The target is an antibiotic biosynthesis monooxygenase from Actinomycetota.

Target sequence: MTVVLAVTWVAREGEGDAVAALLRQLMPLSRAEPGCLQYDAHRDPEEPNTFFLFERYADDDALDAHSGSDYFRELVLGQALPLLASRQRTTLTPLT

Starting binder sequence: SESDEEKYERLLKMGMKLFEGLKERLKEKGLEEFIEELKKQLEDFVESLVFMDLTDKEKKAAIEVKVDALEAAAVAVASGSSSAAAAAQ

This is the structural model for those sequences.
Amino acid sequence: MTVVLAVTWVAREGEGDAVAALLRQLMPLSRAEPGCLQYDAHRDPEEPNTFFLFERYADDDALDAHSGSDYFRELVLGQALPLLASRQRTTLTPLT
Amino acid sequence: SESDEEKYERLLKMGMKLFEGLKERLKEKGLEEFIEELKKQLEDFVESLVFMDLTDKEKKAAIEVKVDALEAAAVAVASGSSSAAAAAQ
């Protein structure tokens, strides 16, 4: 079953550009995973500390591979989280 | 369902296990002066994790990364950094 995620990242005050740079690194790394079907990051032009990510994975194992990767540990857990005020993830069901 | 307070206590317990190891390494390096500051920084980081929508596995990994960063920063300050900014901040 395809896993579909809407993710909101809110950077701490003054950290928006640093978070944007991390997301620019994460997009090609995530998209290179065989089980990552889509990984698109967007910045809110009205709230430049707010970012929206749309992600799709082939199944739960593919999502686990993404979140267990060395680059996820380094870039998301090690670098992004200290720069974020919040990170919220919503699992979605496609309308068919 | 687990309350925010229950999540914090569970994550803090996990973090304090790792911190005991860090505390011993700091003592061996003569860096005892950093222990209380780094403990506070870890507690604050764990508190922030309660509000991050991450799995327990991801939160555990984040705590591990944080403990390593705290140690590295304390060592960096102690090894002659003249900067006013310390990891203990």
């Amino acid at each position: 079953m395809t896993v579909v995620l809407a993710v909101t990242w809110v950077a701490r005050e003054g950290e928006g550009d640093a978070v944007a740079a991390l997301l620019r690194q994460l997009m090609p790394l995530s998209r290179a995973e065989p089980g990552c079907l889509q990984y698109d990051a967007h910045r809110d032009p009205e709230e430049p500390n707010t970012f929206f990510l749309f992600e799709r994975y082939a199944d739960d194992d593919a999502l686990d591979a993404h979140s267990g990767s060395d680059y996820f540990r380094e870039l998301v857990l090690g670098q992004a989280l200290p720069l974020l005020a919040s990170r919220q993830r919503t699992t979605l069901t496609p309308l068919t | 369902s687990e309350s925010d307070e229950e999540k914090y206590e569970r994550l803090l317990k996990m973090g304090m296990k790792l911190f005991e190891g860090l505390k011993e390494r700091l003592k061996e390096k003569g860096l005892e002066e950093f222990i209380e500051e780094l403990k506070k920084q870890l507690e604050d980081f764990v508190e922030s994790l309660v509000f991050m929508d991450l799995t327990d596995k991801e939160k555990k990994a984040a705590i591990e990364v944080k403990v390593d960063a705290l140690e590295a920063a304390a060592v960096a300050v102690a090894s002659g950094s003249s900067s006013a900014a310390a990891a203990a901040q």

Every structure and binding outcome described here is a computed prediction, not a measurement.

In trial 1, the binder mutations M52F + E58M + V65A + K66Y were predicted to stabilize the complex greatly. F52, in the loop between helices 2 and 3, kept methionine's contacts with target L84, S86 and R87 and added L81 and A85. On helix 3, M58 and A65 gained target L77, and Y66 packed against target P82, where lysine had made no lasting contact. Binder F45 also engaged target L81 and P82, and binder S48 hydrogen-bonded to target R12. Broader nonpolar packing probably outweighed the losses, which included binder E64's salt bridge to target R73. This variant became the baseline.

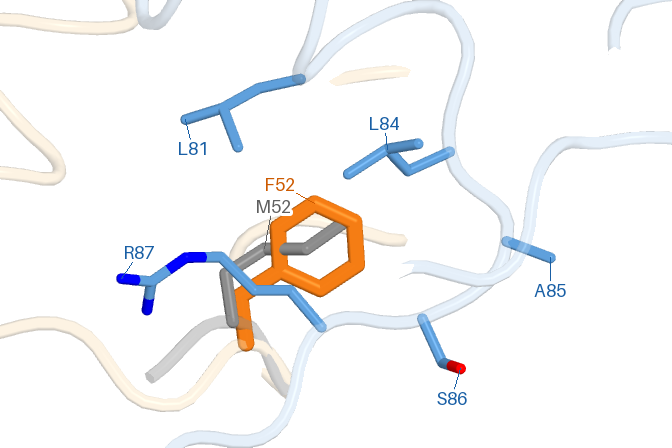
M52F beside target L81 and L84 to R87, with the old side chain gray, the new one orange and target residues blue. Dashes in these pictures mark polar contacts in a single prediction; the description keeps to bonds found in a majority of the models.

Trial 2, S48Y + D68E, was predicted to destabilize the complex severely and yielded no reliable binding mode. In the baseline, S48 on helix 2 hydrogen-bonded to target R12, and D68 on helix 3 formed a salt bridge with target R73. Tyrosine's bulk or glutamate's extra length may have upset these pairings.

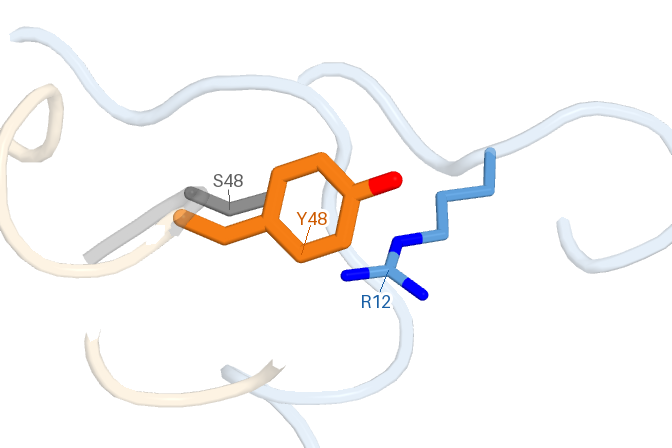
S48Y with target R12.

Strong destabilization was predicted for F52Y + L54R + M58L + A62K in trial 3, and the binder could not be placed with confidence. Loop residue L54 had rested against target R87, and A62 against target L77. The new positive charges therefore plausibly faced an arginine and a nonpolar surface, neither a good partner.

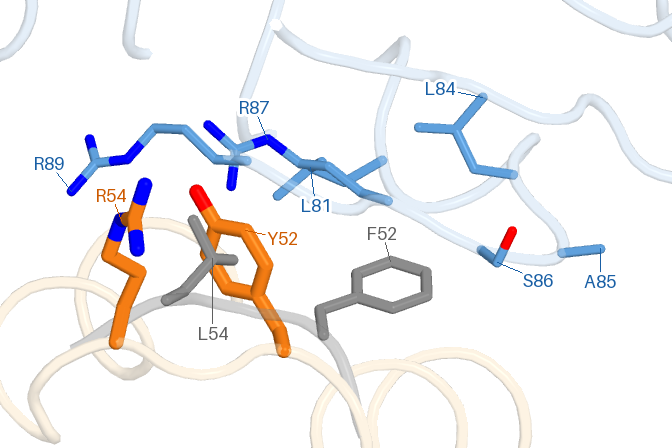
F52Y + L54R overlaid on the baseline pose, with target L81, L84 to R87 and R89.

In trial 4, F52Y + D53H + A62I + Y66V was predicted to destabilize the complex markedly, leaving its geometry uncertain. Loop residue D53 had hydrogen-bonded to target strand residues R87 and R89, partly backbone to backbone. Histidine removed a negative charge beside these arginines, while valine may have been too short to replace Y66 on target P82.

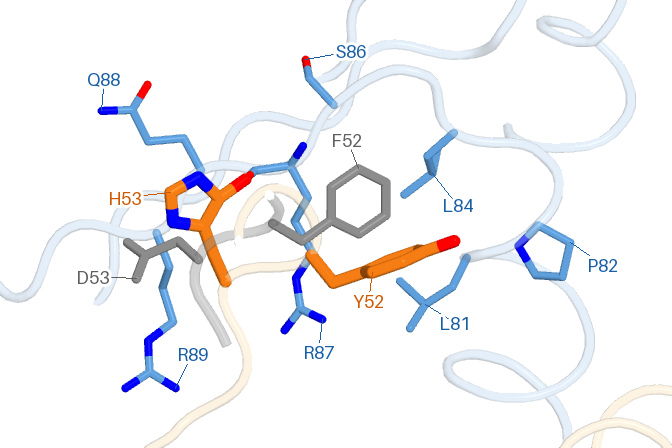
F52Y + D53H with target L81, P82, L84 and S86 to R89.

F45H + M58F, in trial 5, was predicted to destabilize the complex substantially. F45 on helix 2 had covered target L81 and P82, and M58 had lain against target F72 and L77. A rigid ring might fit poorly where flexible methionine had sat, but without a dependable model neither mutation could be singled out.

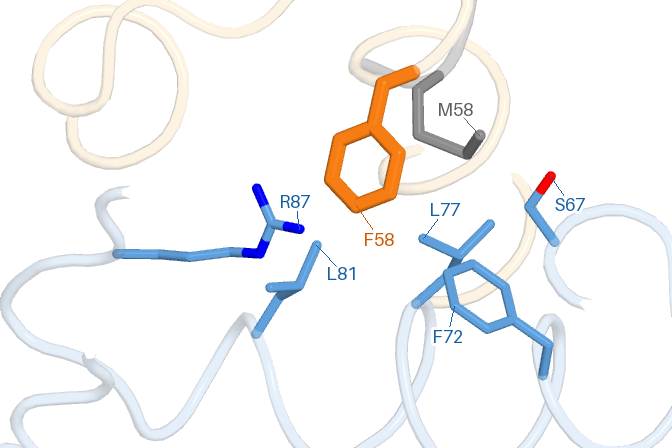
M58F superimposed on the baseline pose, with target S67, F72, L77, L81 and R87.

Trial 6 introduced F45N + L49A, which was predicted to destabilize the complex greatly and gave no well-defined arrangement. Both mutations shrank helix 2 side chains near target L81, although L49 had only grazed it. Reduced nonpolar coverage, or looser packing within the binder, could account for the result.

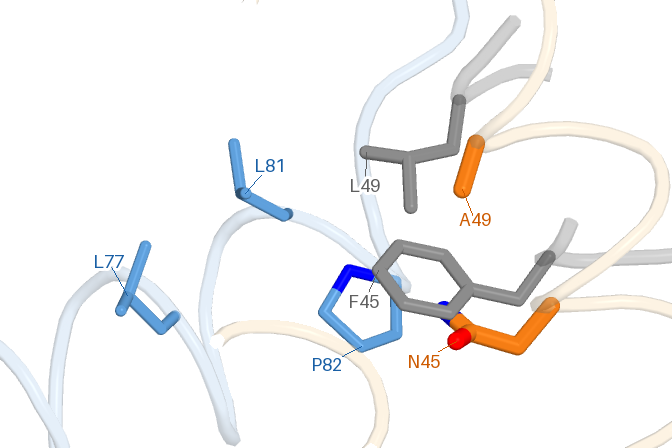
F45N + L49A near target L77, L81 and P82.

For F45H + D68A in trial 7, the prediction was a large destabilization. H45 preserved phenylalanine's packing on target L81 and P82, whereas A68 lost the salt bridge to target R73 and made no persistent contact. The missing charge pair was the likelier cause, although D68A was not tested alone.

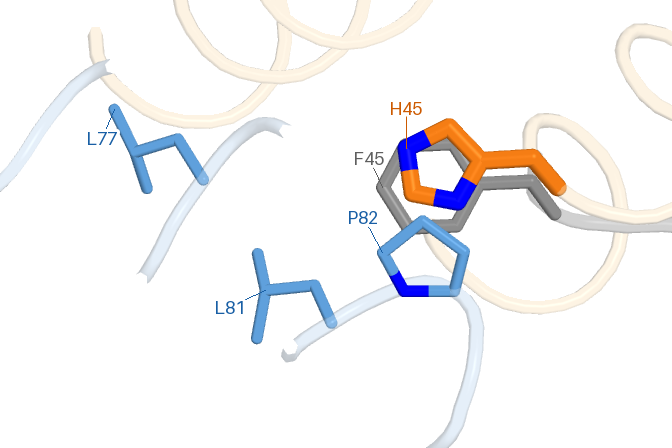
F45H near target L77, L81 and P82.

In trial 8, F52M + M58E + A65V + Y66M was predicted to destabilize the complex considerably. The mutations at 52, 58 and 65 restored starting residues. M52 lost target A85 and S86, E58 and V65 lost target L77, and M66 did not hold target P82. The binder's S48 hydrogen bond and D68 salt bridge also disappeared. Gains, including E58's hydrogen bond to target S67 and the restored salt bridge from binder E64 to target R73, apparently did not compensate.

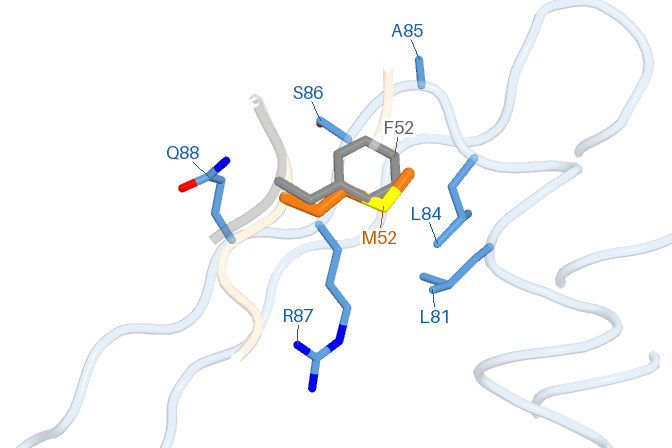
F52M with target L81 and L84 to Q88.

Trial 9 combined L49I + F52G + E64R + Y66F and was predicted to destabilize the complex sharply, with no trustworthy pose. Glycine removed the ring that had spanned target L81 and L84 to R87, and probably loosened the loop. E64R on helix 3 also put a positive charge near target R73.

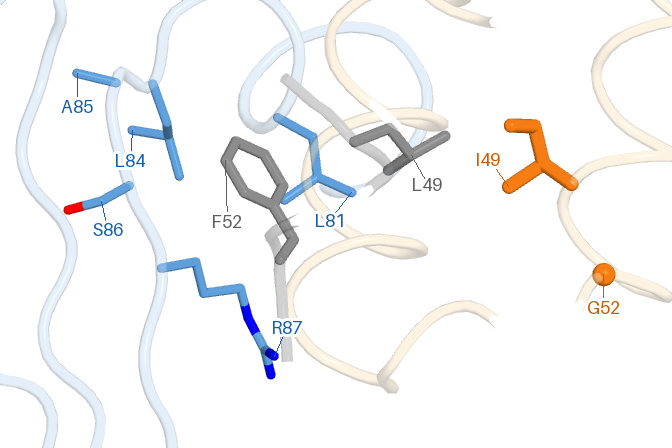
F52G + L49I mapped onto the baseline pose, with target L81 and L84 to R87.

D53V + L54K + E64F + Y66E was predicted to destabilize the complex heavily in trial 10, where placement was again unreliable. The loop lost an acid and gained a base beside target R87, which was likely unfavorable. Glutamate at 66 also offered little of the flat surface that tyrosine had presented to target P82.

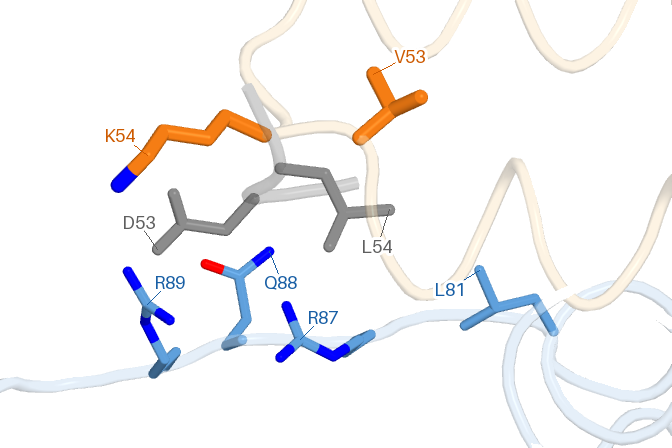
D53V + L54K overlaid on the baseline pose, with target L81 and R87 to R89.

In trial 11, K59Q + A69T was predicted to leave the stability of the complex essentially unchanged. Neither residue at 59 made lasting target contact. T69, on helix 3, hydrogen-bonded to the backbone of target G78, which alanine had only brushed. This gain may have been offset in the loop, where D53 lost some hydrogen bonds to target R87 and R89, and L54 left R87. The baseline was retained.

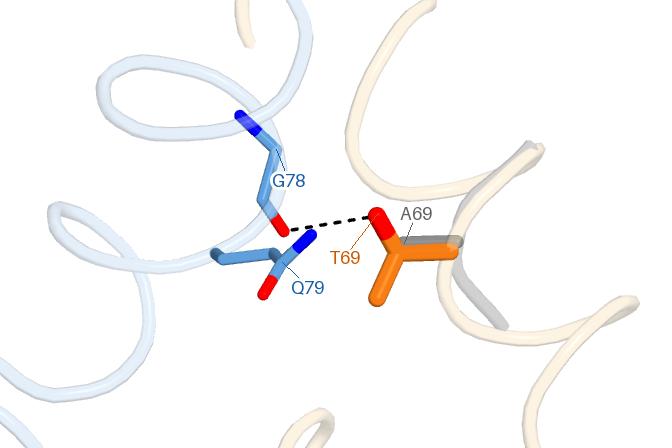
A69T beside target G78 and Q79.

Pronounced destabilization was predicted in trial 12 for D44E + L54K + E64S + D68N, and no credible pose emerged. D44 and E64 had made only marginal contact, with target R12 and R73 respectively. More probable causes were the lysine near target R87 and the neutral asparagine, which could not form D68's salt bridge to target R73.

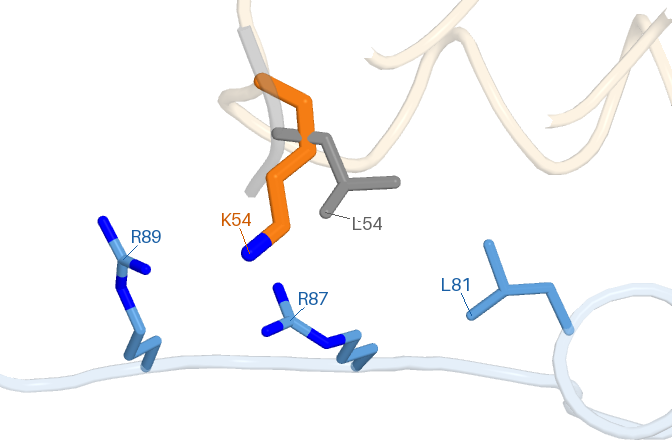
L54K superimposed on the baseline pose, with target L81, R87 and R89.

Trial 13, S48D + F51R + L54F + A62E, was predicted to destabilize the complex strongly, leaving the interface unresolved. Aspartate at 48 could in principle pair with target R12, but it came with a glutamate where A62 had packed on target L77. The mutations also replaced F51, which skimmed target Q88, and enlarged residue 54 beside target R87, so the cause remained unclear.

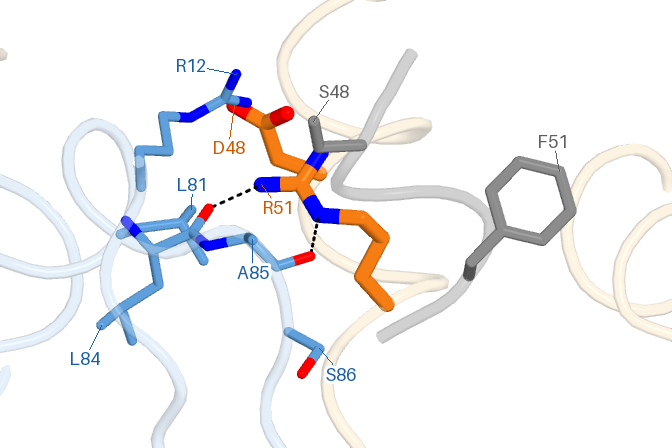
F51R + S48D with target R12, L81 and L84 to S86.

In trial 14, F45L + F52Y + D53M + Y66I was predicted to destabilize the complex severely, without a dependable model. Aliphatic side chains replaced the rings on target L81 and P82, and the acid beside target R87 and R89 was lost. Either could have contributed, as could the hydroxyl added at 52.

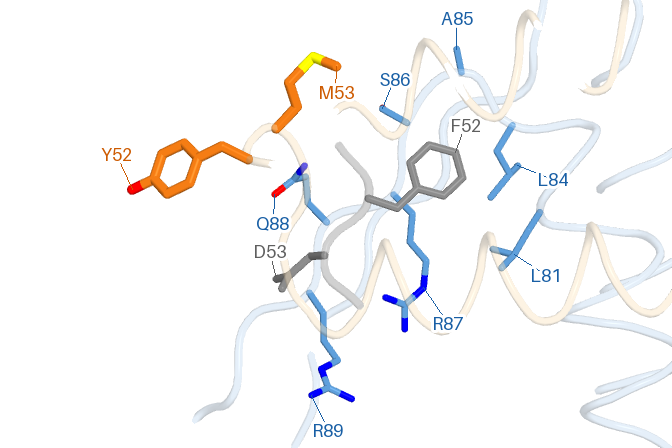
F52Y + D53M mapped onto the baseline pose, with target L81 and L84 to R89.

F45H + A69T, in trial 15, was predicted to stabilize the complex. H45 kept the packing on target L81 and P82, while T69 both packed against target G78 and hydrogen-bonded to its backbone. Unlike in trial 11, the loop contacts survived. Threonine supplied the new interactions, but neither mutation was tested alone. Their success together suggested that the partner mutations had driven the losses in trials 5 and 7. This variant became the baseline.

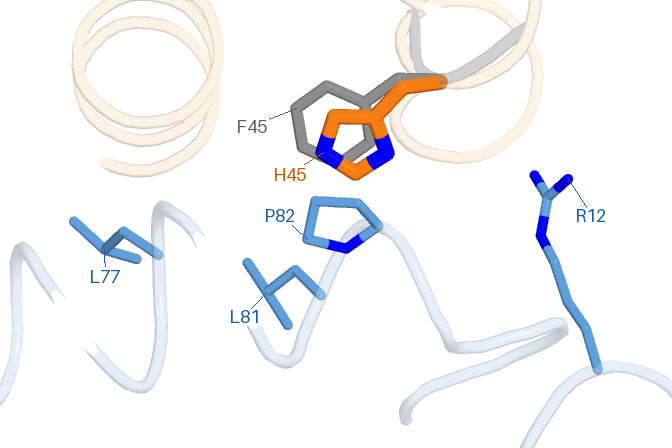
F45H with target R12, L77, L81 and P82.

In trial 16, D53E + Y66D was predicted to destabilize the complex greatly relative to the new baseline, and the binding mode became uncertain. Glutamate preserved the charge at 53, but its length may have disturbed the hydrogen bonds to target R87 and R89. Aspartate at 66 removed the ring that had covered target P82.

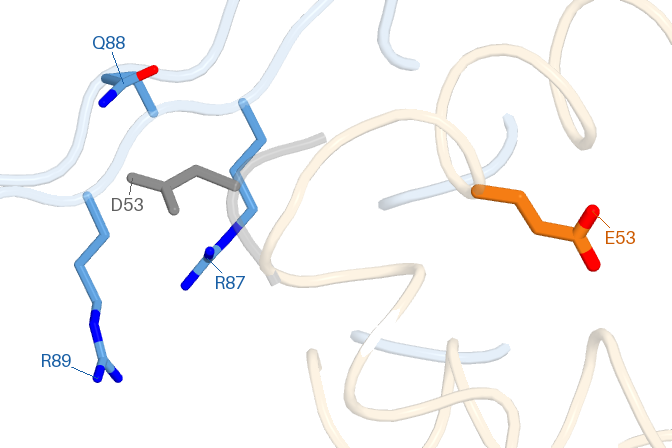
D53E overlaid on the baseline pose, with target R87 to R89.

The best design was that of trial 15, carrying F45H + M52F + E58M + V65A + K66Y + A69T. Its interface was modelled with confidence, and it was predicted to form a much more stable complex than the starting binder.

Final binder sequence: SESDEEKYERLLKMGMKLFEGLKERLKEKGLEEFIEELKKQLEDHVESLVFFDLTDKMKKAAIEAYVDTLEAAAVAVASGSSSAAAAAQ

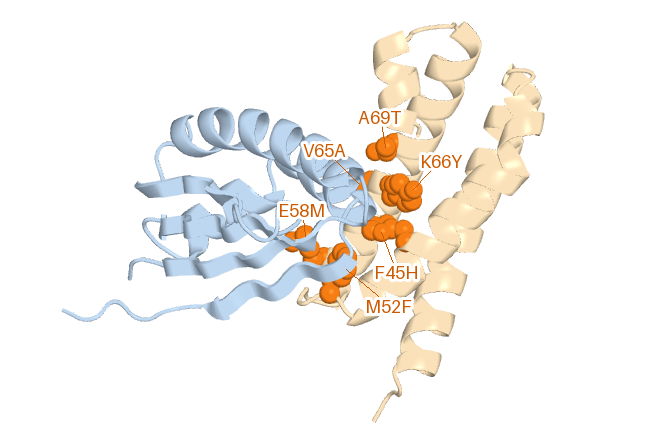
The final complex, with the target pale blue, the binder pale orange and side chains that differ from the start as orange spheres.

Overall, the predictions favored broad coverage of target L77, L81, P82 and L84, though mutations were only assessed in combination. On the binder, this meant phenylalanine at 52, rings at 45 and 66 against target P82, and methionine at 58 with alanines at 62 and 65 against target L77. The favored polar contacts used short side chains: binder S48 to target R12, D53 to R87 and R89, D68 to R73, and T69 to the G78 backbone, with binder L54 resting on target R87. The predictions disfavored variants that put positive charge near the target arginines, large or charged residues at 62, or non-aromatic residues at 66, as well as those that replaced F52, D53 or D68, even conservatively.